Q: A tyrosine on a target helix meets both the CDR1 and CDR3 loops of this nanobody. The target is a thioredoxin family protein from a Flavobacteriales bacterium, possibly just one domain.

Target: MKIIDYKKIWDNAMTYPSYRELIDRLIEEGKSTGPDQSQSLVDYTALNAQRMKRIDKTYHPNQALIETLSKLKGKVLVLTITESWCGDAAQIVPVASALLDQVGTPSRLVLRDENLDLIDQHLTNGGRSIPVVIVLDAKSLNVISTWGPRPAEVQKMVMDYKSLPEPKSPYSEFSKQVQLWYAKDKYQSIERELSELLAQNIG

Starting nanobody: QVQLVESGGGLVQVGGSLRLSCVVSGSYGGPSLMGWYRQAPGKRREMVADIMEGGNADYAGSVKGRFTISRDNAKKTSYLQMNNVKPEDTGVYYCRLDSDGGYWGQGTQVTVSS

In silico complex, binder last:
């Protein structure tokens, strides 16, 4: 297992505004992040940019939560593995970034396909699923905890769908149900689960 | 009409490697999940691995760490890299596309010999 240089990764990682600027530039060029430039991923990237823009406008972290989590100041850094085409990341990254910004905890992003050694140390059920939210000790840069790729309810929905016997509803219809779930949840599960993850570091 | 064609099956020694490919032809709509399933004699067809368009993949516990699924969306192709194969990996391997409907290939035989 390779040793990960988290300091080097962190120093080269993007802020959320820089990540959004990268995505906007790629969309103008008809591109996606990562090596797979298929039209479907390009289309997802454009759709996800609109989703992230909406979340940027509508998500407002709970004020009591901000007060509680502000006690983390100086204790942790948060590094998230993402790609522009990932539908779950499009919901989670803007929420996480807004929460951490208001909490005063540094938060940065890296691309999965530029960091294969990193994602390989944070596999989900054997796969390179994203997003992965990594909490680092601010002094040592040791990994304290990880979260992802989805809120627990959505992860259950996905696993239940995959376990359904045939005949079953098509995946294309199921994929719409996942996005509808995020819209109806209004960021509550994302906020709660990330807050619980972060709160472990208070005290 | 959607057609799936597997290739790469055959005989492989215990501990060896084999790479399966599945090419999808025809038109289908919407997001897609590509997968590999297998069926040993006298057993039910079981999931081996699947992968979303962006590369989020899942594996059966029996193959984690040994098999890797990947896909090339431009070529409409999925791959199953089988490493460190065991006798229990013997069976007919079917590729699957789940998108606007469920589609199956005809299967390719993999036989693991000592």
């Amino acid at each position: 297992m390779k040793i990960i240089d988290y300091k080097k990764i962190w120093d080269n990682a993007m802020t959320y505004p820089s990540y959004r600027e990268l995505i906007d530039r790629l969309i103008e060029e008809g591109k996606s992040t990562g090596p797979d430039q298929s039209q479907s991923l390009v289309d997802y990237t454009a759709l996800n940019a609109q989703r992230m823009k909406r979340i940027d406008k509508t998500y407002h972290p709970n004020q009591a939560l901000i007060e509680t989590l502000s006690k983390l100041k100086g204790k942790v850094l948060v590094l998230t593995i993402t790609e522009s085409w990932c539908g779950d990341a499009a919901q989670i990254v803007p929420v996480a970034s807004a929460l951490l910004d208001q909490v005063g905890t540094p938060s940065r992003l890296v691309l999965r396909d530029e960091n294969l050694d990193l994602i390989d140390q944070h596999l989900t059920n054997g796969g390179r699923s994203i997003p992965v939210v990594i909490v680092l000790d601010a002094k040592s840069l040791n990994v304290i905890s990880t979260w992802g790729p989805r809120p627990a309810e959505v992860q259950k929905m996905v696993m239940d769908y995959k376990s359904l016997p045939e005949p079953k509803s098509p995946y294309s219809e199921f994929s719409k149900q996942v996005q509808l779930w995020y819209a109806k949840d209004k960021y509550q599960s994302i906020e709660r689960e990330l807050s619980e993850l972060l709160a472990q570091n208070i005290g | 009409q959607v057609q799936l064609v597997e290739s790469g099956g055959g005989l492989v020694q215990v501990g060896g490697s084999l790479r399966l490919s599945c090419v999808v032809s025809g038109s289908y709509g919407g997001p897609s999940l590509m997968g590999w399933y297998r069926q040993a004699p006298g057993k039910r067809r079981e999931m081996v691995a699947d992968i979303m368009e962006g590369g989020n993949a899942d594996y059966a516990g029996s193959v984690k760490g040994r098999f890797t699924i990947s896909r090339d969306n431009a070529k409409k192709t999925s791959y199953l890299q089988m490493n460190n194969v065991k006798p229990e990996d013997t069976g007919v391997y079917y590729c699957r596309l789940d998108s606007d409907g469920g589609y199956w290939g005809q299967g390719t035989q993999v036989t693991v010999s000592s």

What kind of evidence is there?

A: Every structure and every effect on binding is computed, not measured. The tyrosine is target Y171, and numbering runs sequentially along each chain. Each trial mutates the binder's running best and is compared with it.

Q: In CDR1, P31 rests against target Y171, S172 and S175, and L33 against Y171. Does P31->F + L33->T improve, impair or maintain binding?

A: It likely impairs it greatly. No reliable pose emerges. Disturbed packing around Y171 is a plausible cause, but neither mutation can be singled out.

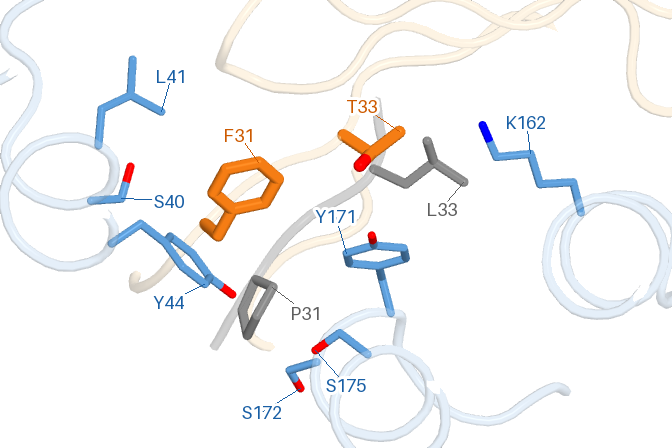
P31->F + L33->T near target Y171, S172 and S175, with old side chains gray, new ones orange and target residues blue. These views use one predicted model apiece and draw its polar contacts as dashes; the description keeps to bonds found in a majority of the models.

Q: CDR2's D58 forms a salt bridge with target K162. Does binding rise after D58->N?

A: No, it is predicted to fall sharply. The binder adopts another pose, with N58 only grazing target S172 and K176. The lost negative charge probably helps anchor the original arrangement.

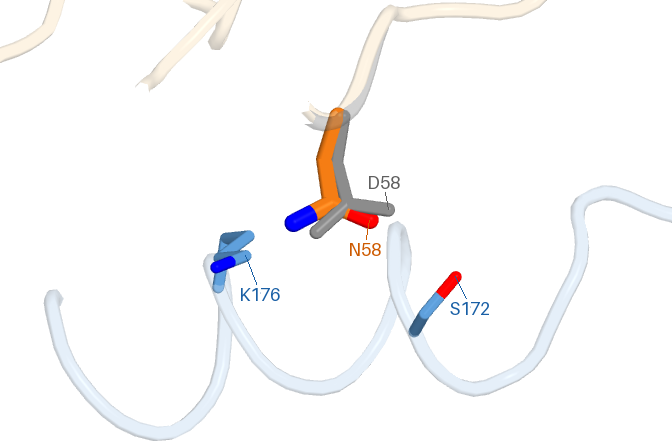
D58->N near target S172 and K176, with the old binder overlaid on the new pose.

Q: CDR2's E53 hydrogen-bonds to target S40 and Y44 and lies against the tyrosine. What's the verdict on E53->Q?

A: Unfavourable, with weaker predicted binding. Q53 keeps S40 but loses Y44, although binder M52 gains packing on target Y171. A carboxylate may accept the tyrosine's hydrogen bond better than an amide does.

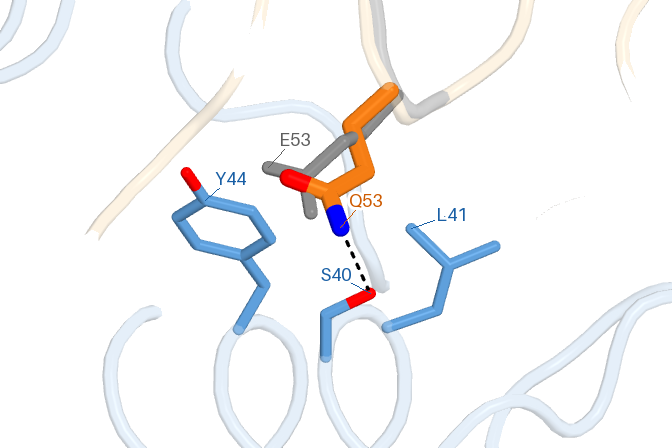
E53->Q beside target S40, L41 and Y44.

Q: CDR2's A57 only brushes target T124, G127 and S129. Does A57->D bring stronger binding than the running best?

A: Yes, stronger binding is predicted, and D57 is carried forward. It settles against target G127 and hydrogen-bonds to the R128 backbone, apparently giving this loop a polar partner that alanine cannot supply.

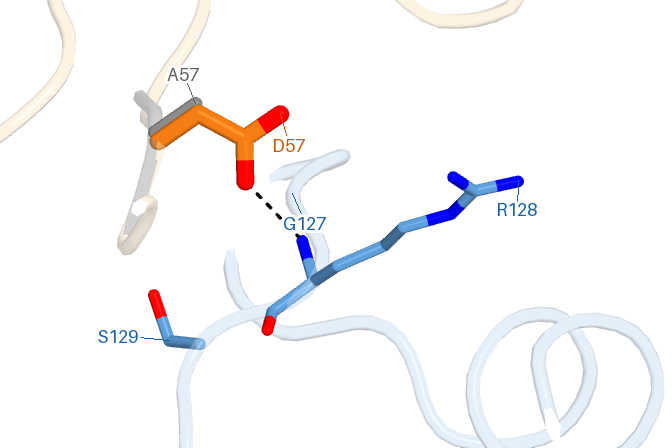
A57->D beside target G127, R128 and S129.

Q: CDR1's S32 has only slight contact with target Y171. Estimate the effect of S32->F.

A: It likely impairs binding. F32 still only skims Y171, so the ring adds no evident packing. The contacts don't explain the decline.

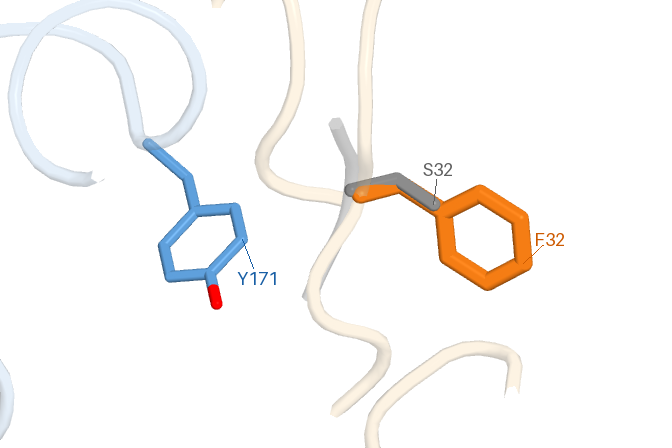
S32->F near target Y171.

Q: Back to P31, which sits against target Y171, S172 and S175. Does binding rise with P31->F alone?

A: No, it is expected to fall. F31 contacts target Y44 and Y171, but binder E53 loses its hold on Y44, and binder Y59 its backbone hydrogen bond to target N125. The bulky ring may displace useful contacts.

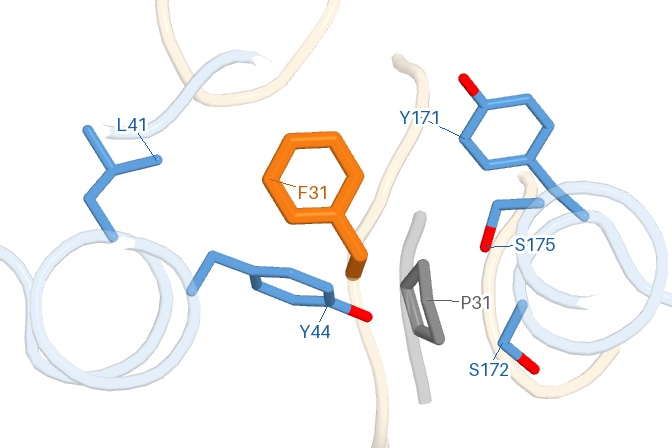
P31->F among target Y44, Y171, S172 and S175.

Q: CDR1's G30 grazes target S172, while CDR2's N56 lies against target S129 and hydrogen-bonds to the I130 backbone. What's the verdict on G30->P + N56->S?

A: Favourable: predicted binding improves, and both mutations stay. S56 hydrogen-bonds to target R112, P30 lightly touches S40 and Y44, and binder P31 loses target S175. Proline may stiffen CDR1, or serine may fit better; their contributions can't be separated.

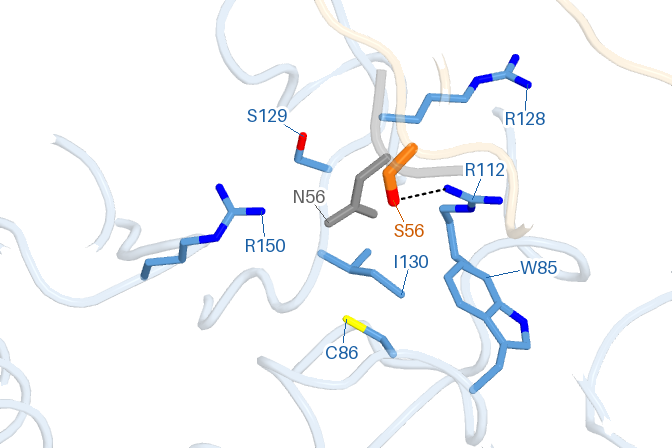
N56->S near target R112, S129 and I130.

Q: D58 pairs with target K162, and CDR3's G101 just reaches target P170. Does D58->E + G101->R strengthen binding?

A: No, modelled binding weakens greatly. E58 keeps the salt bridge and adds packing on target M159, while R101 still only brushes P170. Binder P30 gains packing on target S40, but E53 loses its packing on Y44. Either larger side chain might shift the fit.

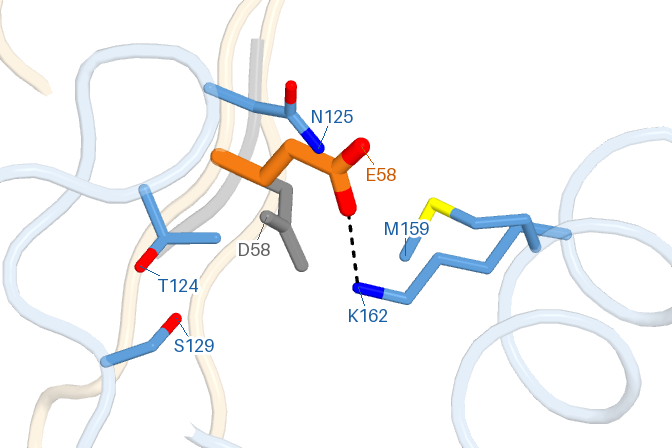
D58->E near target M159 and K162.

Q: L33 leans on target Y171. Does L33->F improve, impair or maintain binding?

A: It likely impairs it severely. F33 still meets Y171, so the contacts offer no explanation. A rigid ring may simply fit this space less well than leucine.

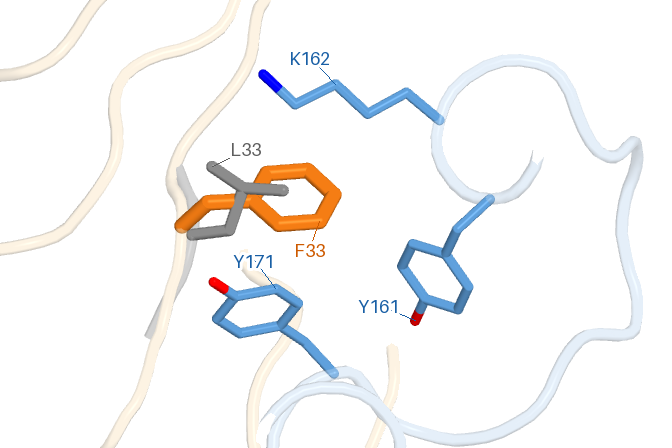
L33->F beside target Y161, K162 and Y171.

Q: CDR3's G102 has no consistent target contact. Determine whether binding rises after G102->A.

A: No, the prediction is that it falls. A102 skims target E166, and binder R96 comes close to target K168. Repulsion between those positive charges, or lost glycine flexibility, could be responsible.

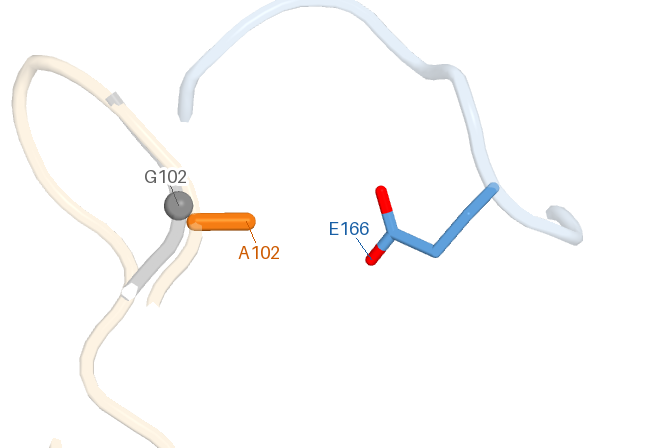
G102->A near target E166.

Q: In CDR3, D98 hydrogen-bonds to target Y161 and the Y171 backbone, and packs against Y171. S99's backbone hydrogen-bonds with target Y171 and S172. What's the verdict on D98->N + S99->N?

A: Strongly unfavourable for predicted binding, with no dependable pose. This hydrogen-bond network may need the original charge or shape, though either mutation could be the cause.

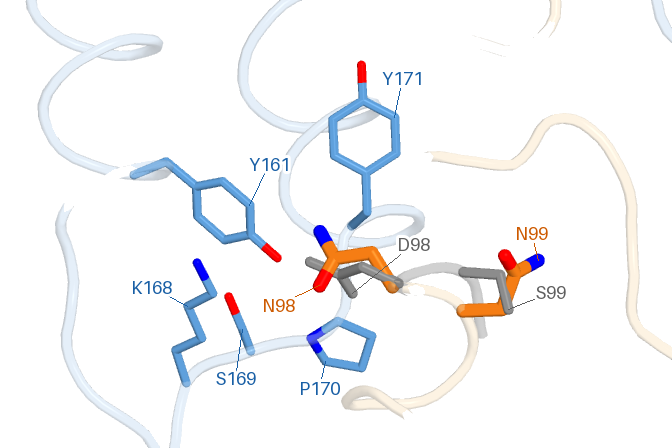
D98->N + S99->N overlaid on the earlier pose, near target Y161, P170 and Y171.

Q: P31 packs against target Y171 and S172, the same residues that S99's backbone bonds to. Does P31->I + S99->N beat the running best?

A: No, binding is expected to weaken greatly, and again the pose is unreliable. Both trials containing S99->N share that result, which casts suspicion on it without isolating it.

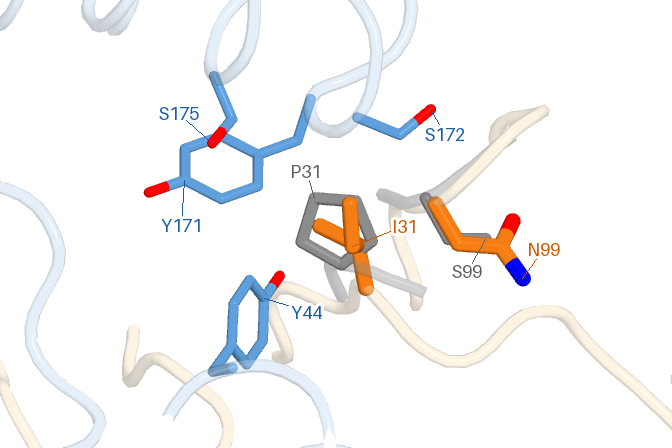
P31->I + S99->N near target Y44, Y171 and S172.

Q: CDR2's M52 rests on target Y171, and G102 lacks a steady partner. Estimate the effect of M52->F + G102->A.

A: It likely improves binding, and both are carried forward. F52 packs against target Y44, W85 and Y171, while A102 grazes E166. Binder Y37 gains a hydrogen bond to the target's K162 backbone and packing on P165, whose backbone now bonds to binder R96. Binder G55 loses its bond to target R112, and W104 its packing on E166. Since G102->A alone is unfavourable, the gain probably comes from phenylalanine joining the aromatic cluster.

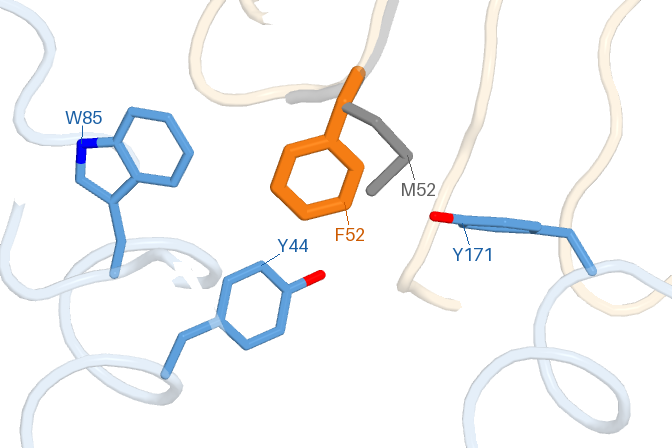
M52->F among target Y44, W85 and Y171.

Q: E53 holds target S40 and Y44, and the neighbouring G54's backbone hydrogen-bonds to target R112. Does binding rise after E53->D + G54->P?

A: No, it is predicted to fall steeply. D53 keeps only S40, and P54 packs against target Y44 and W85 without the R112 bond. Binder P30 gains target Y44 and D100 gains S172, but F52 loses Y44 and Y37 loses K162 and P165. Aspartate may be too short, or proline may distort the turn.

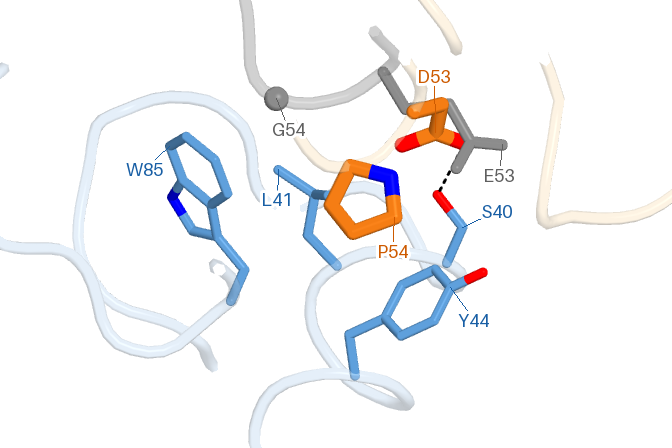
E53->D + G54->P near target S40, Y44 and W85.

Q: G101 makes only glancing contact with target P170. What's the verdict on G101->V?

A: Unfavourable, with much weaker predicted binding. V101 still only brushes P170. Binder D100 gains a hydrogen bond to target S172, but R96 loses its bond to P165 and N73 its packing on target D36. The loop may need glycine's flexibility, which would also fit the earlier trial containing G101->R.

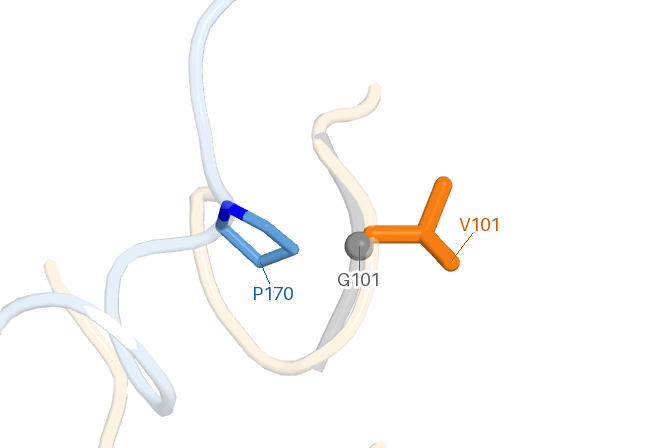
G101->V near target P170.

Q: Which design is best overall?

A: The one carrying G30->P + M52->F + N56->S + A57->D + G102->A. It has a confidently modelled interface and far better predicted binding than the start.

Final nanobody: QVQLVESGGGLVQVGGSLRLSCVVSGSYGPPSLMGWYRQAPGKRREMVADIFEGGSDDYAGSVKGRFTISRDNAKKTSYLQMNNVKPEDTGVYYCRLDSDGAYWGQGTQVTVSS

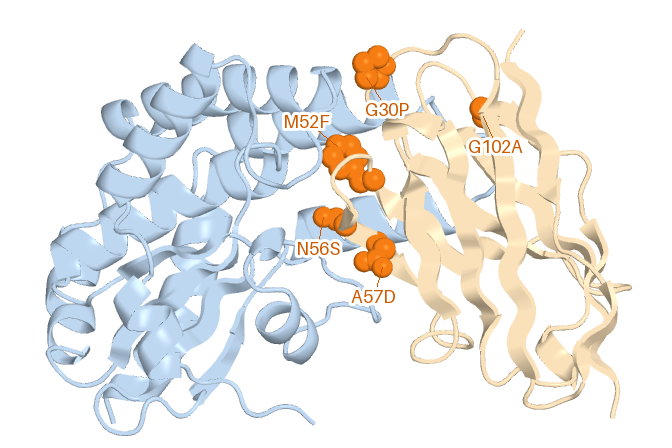
The final complex, with the target pale blue, the binder pale orange and side chains that differ from the start as orange spheres.

Q: What does this target want from a binder?

A: The predictions favor phenylalanine at binder position 52, against target Y44, W85 and Y171, with compact P31 and aliphatic L33 also meeting Y171. They favor acidic partners: E53 for target S40 and Y44, D57 for the R128 backbone, and D58 for K162, which also pairs with the untested D50. Binder D98 and S99 supply hydrogen bonds around target Y161, Y171 and S172, while G54 and S56 bond to R112, though these are only tested in pairs of mutations.

The predictions argue against phenylalanine at binder positions 31 to 33, neutralizing E53 or D58, and adding bulk at G101. An aromatic ring seems to help where it reaches the whole aromatic cluster, while mere closeness to Y171 is not enough.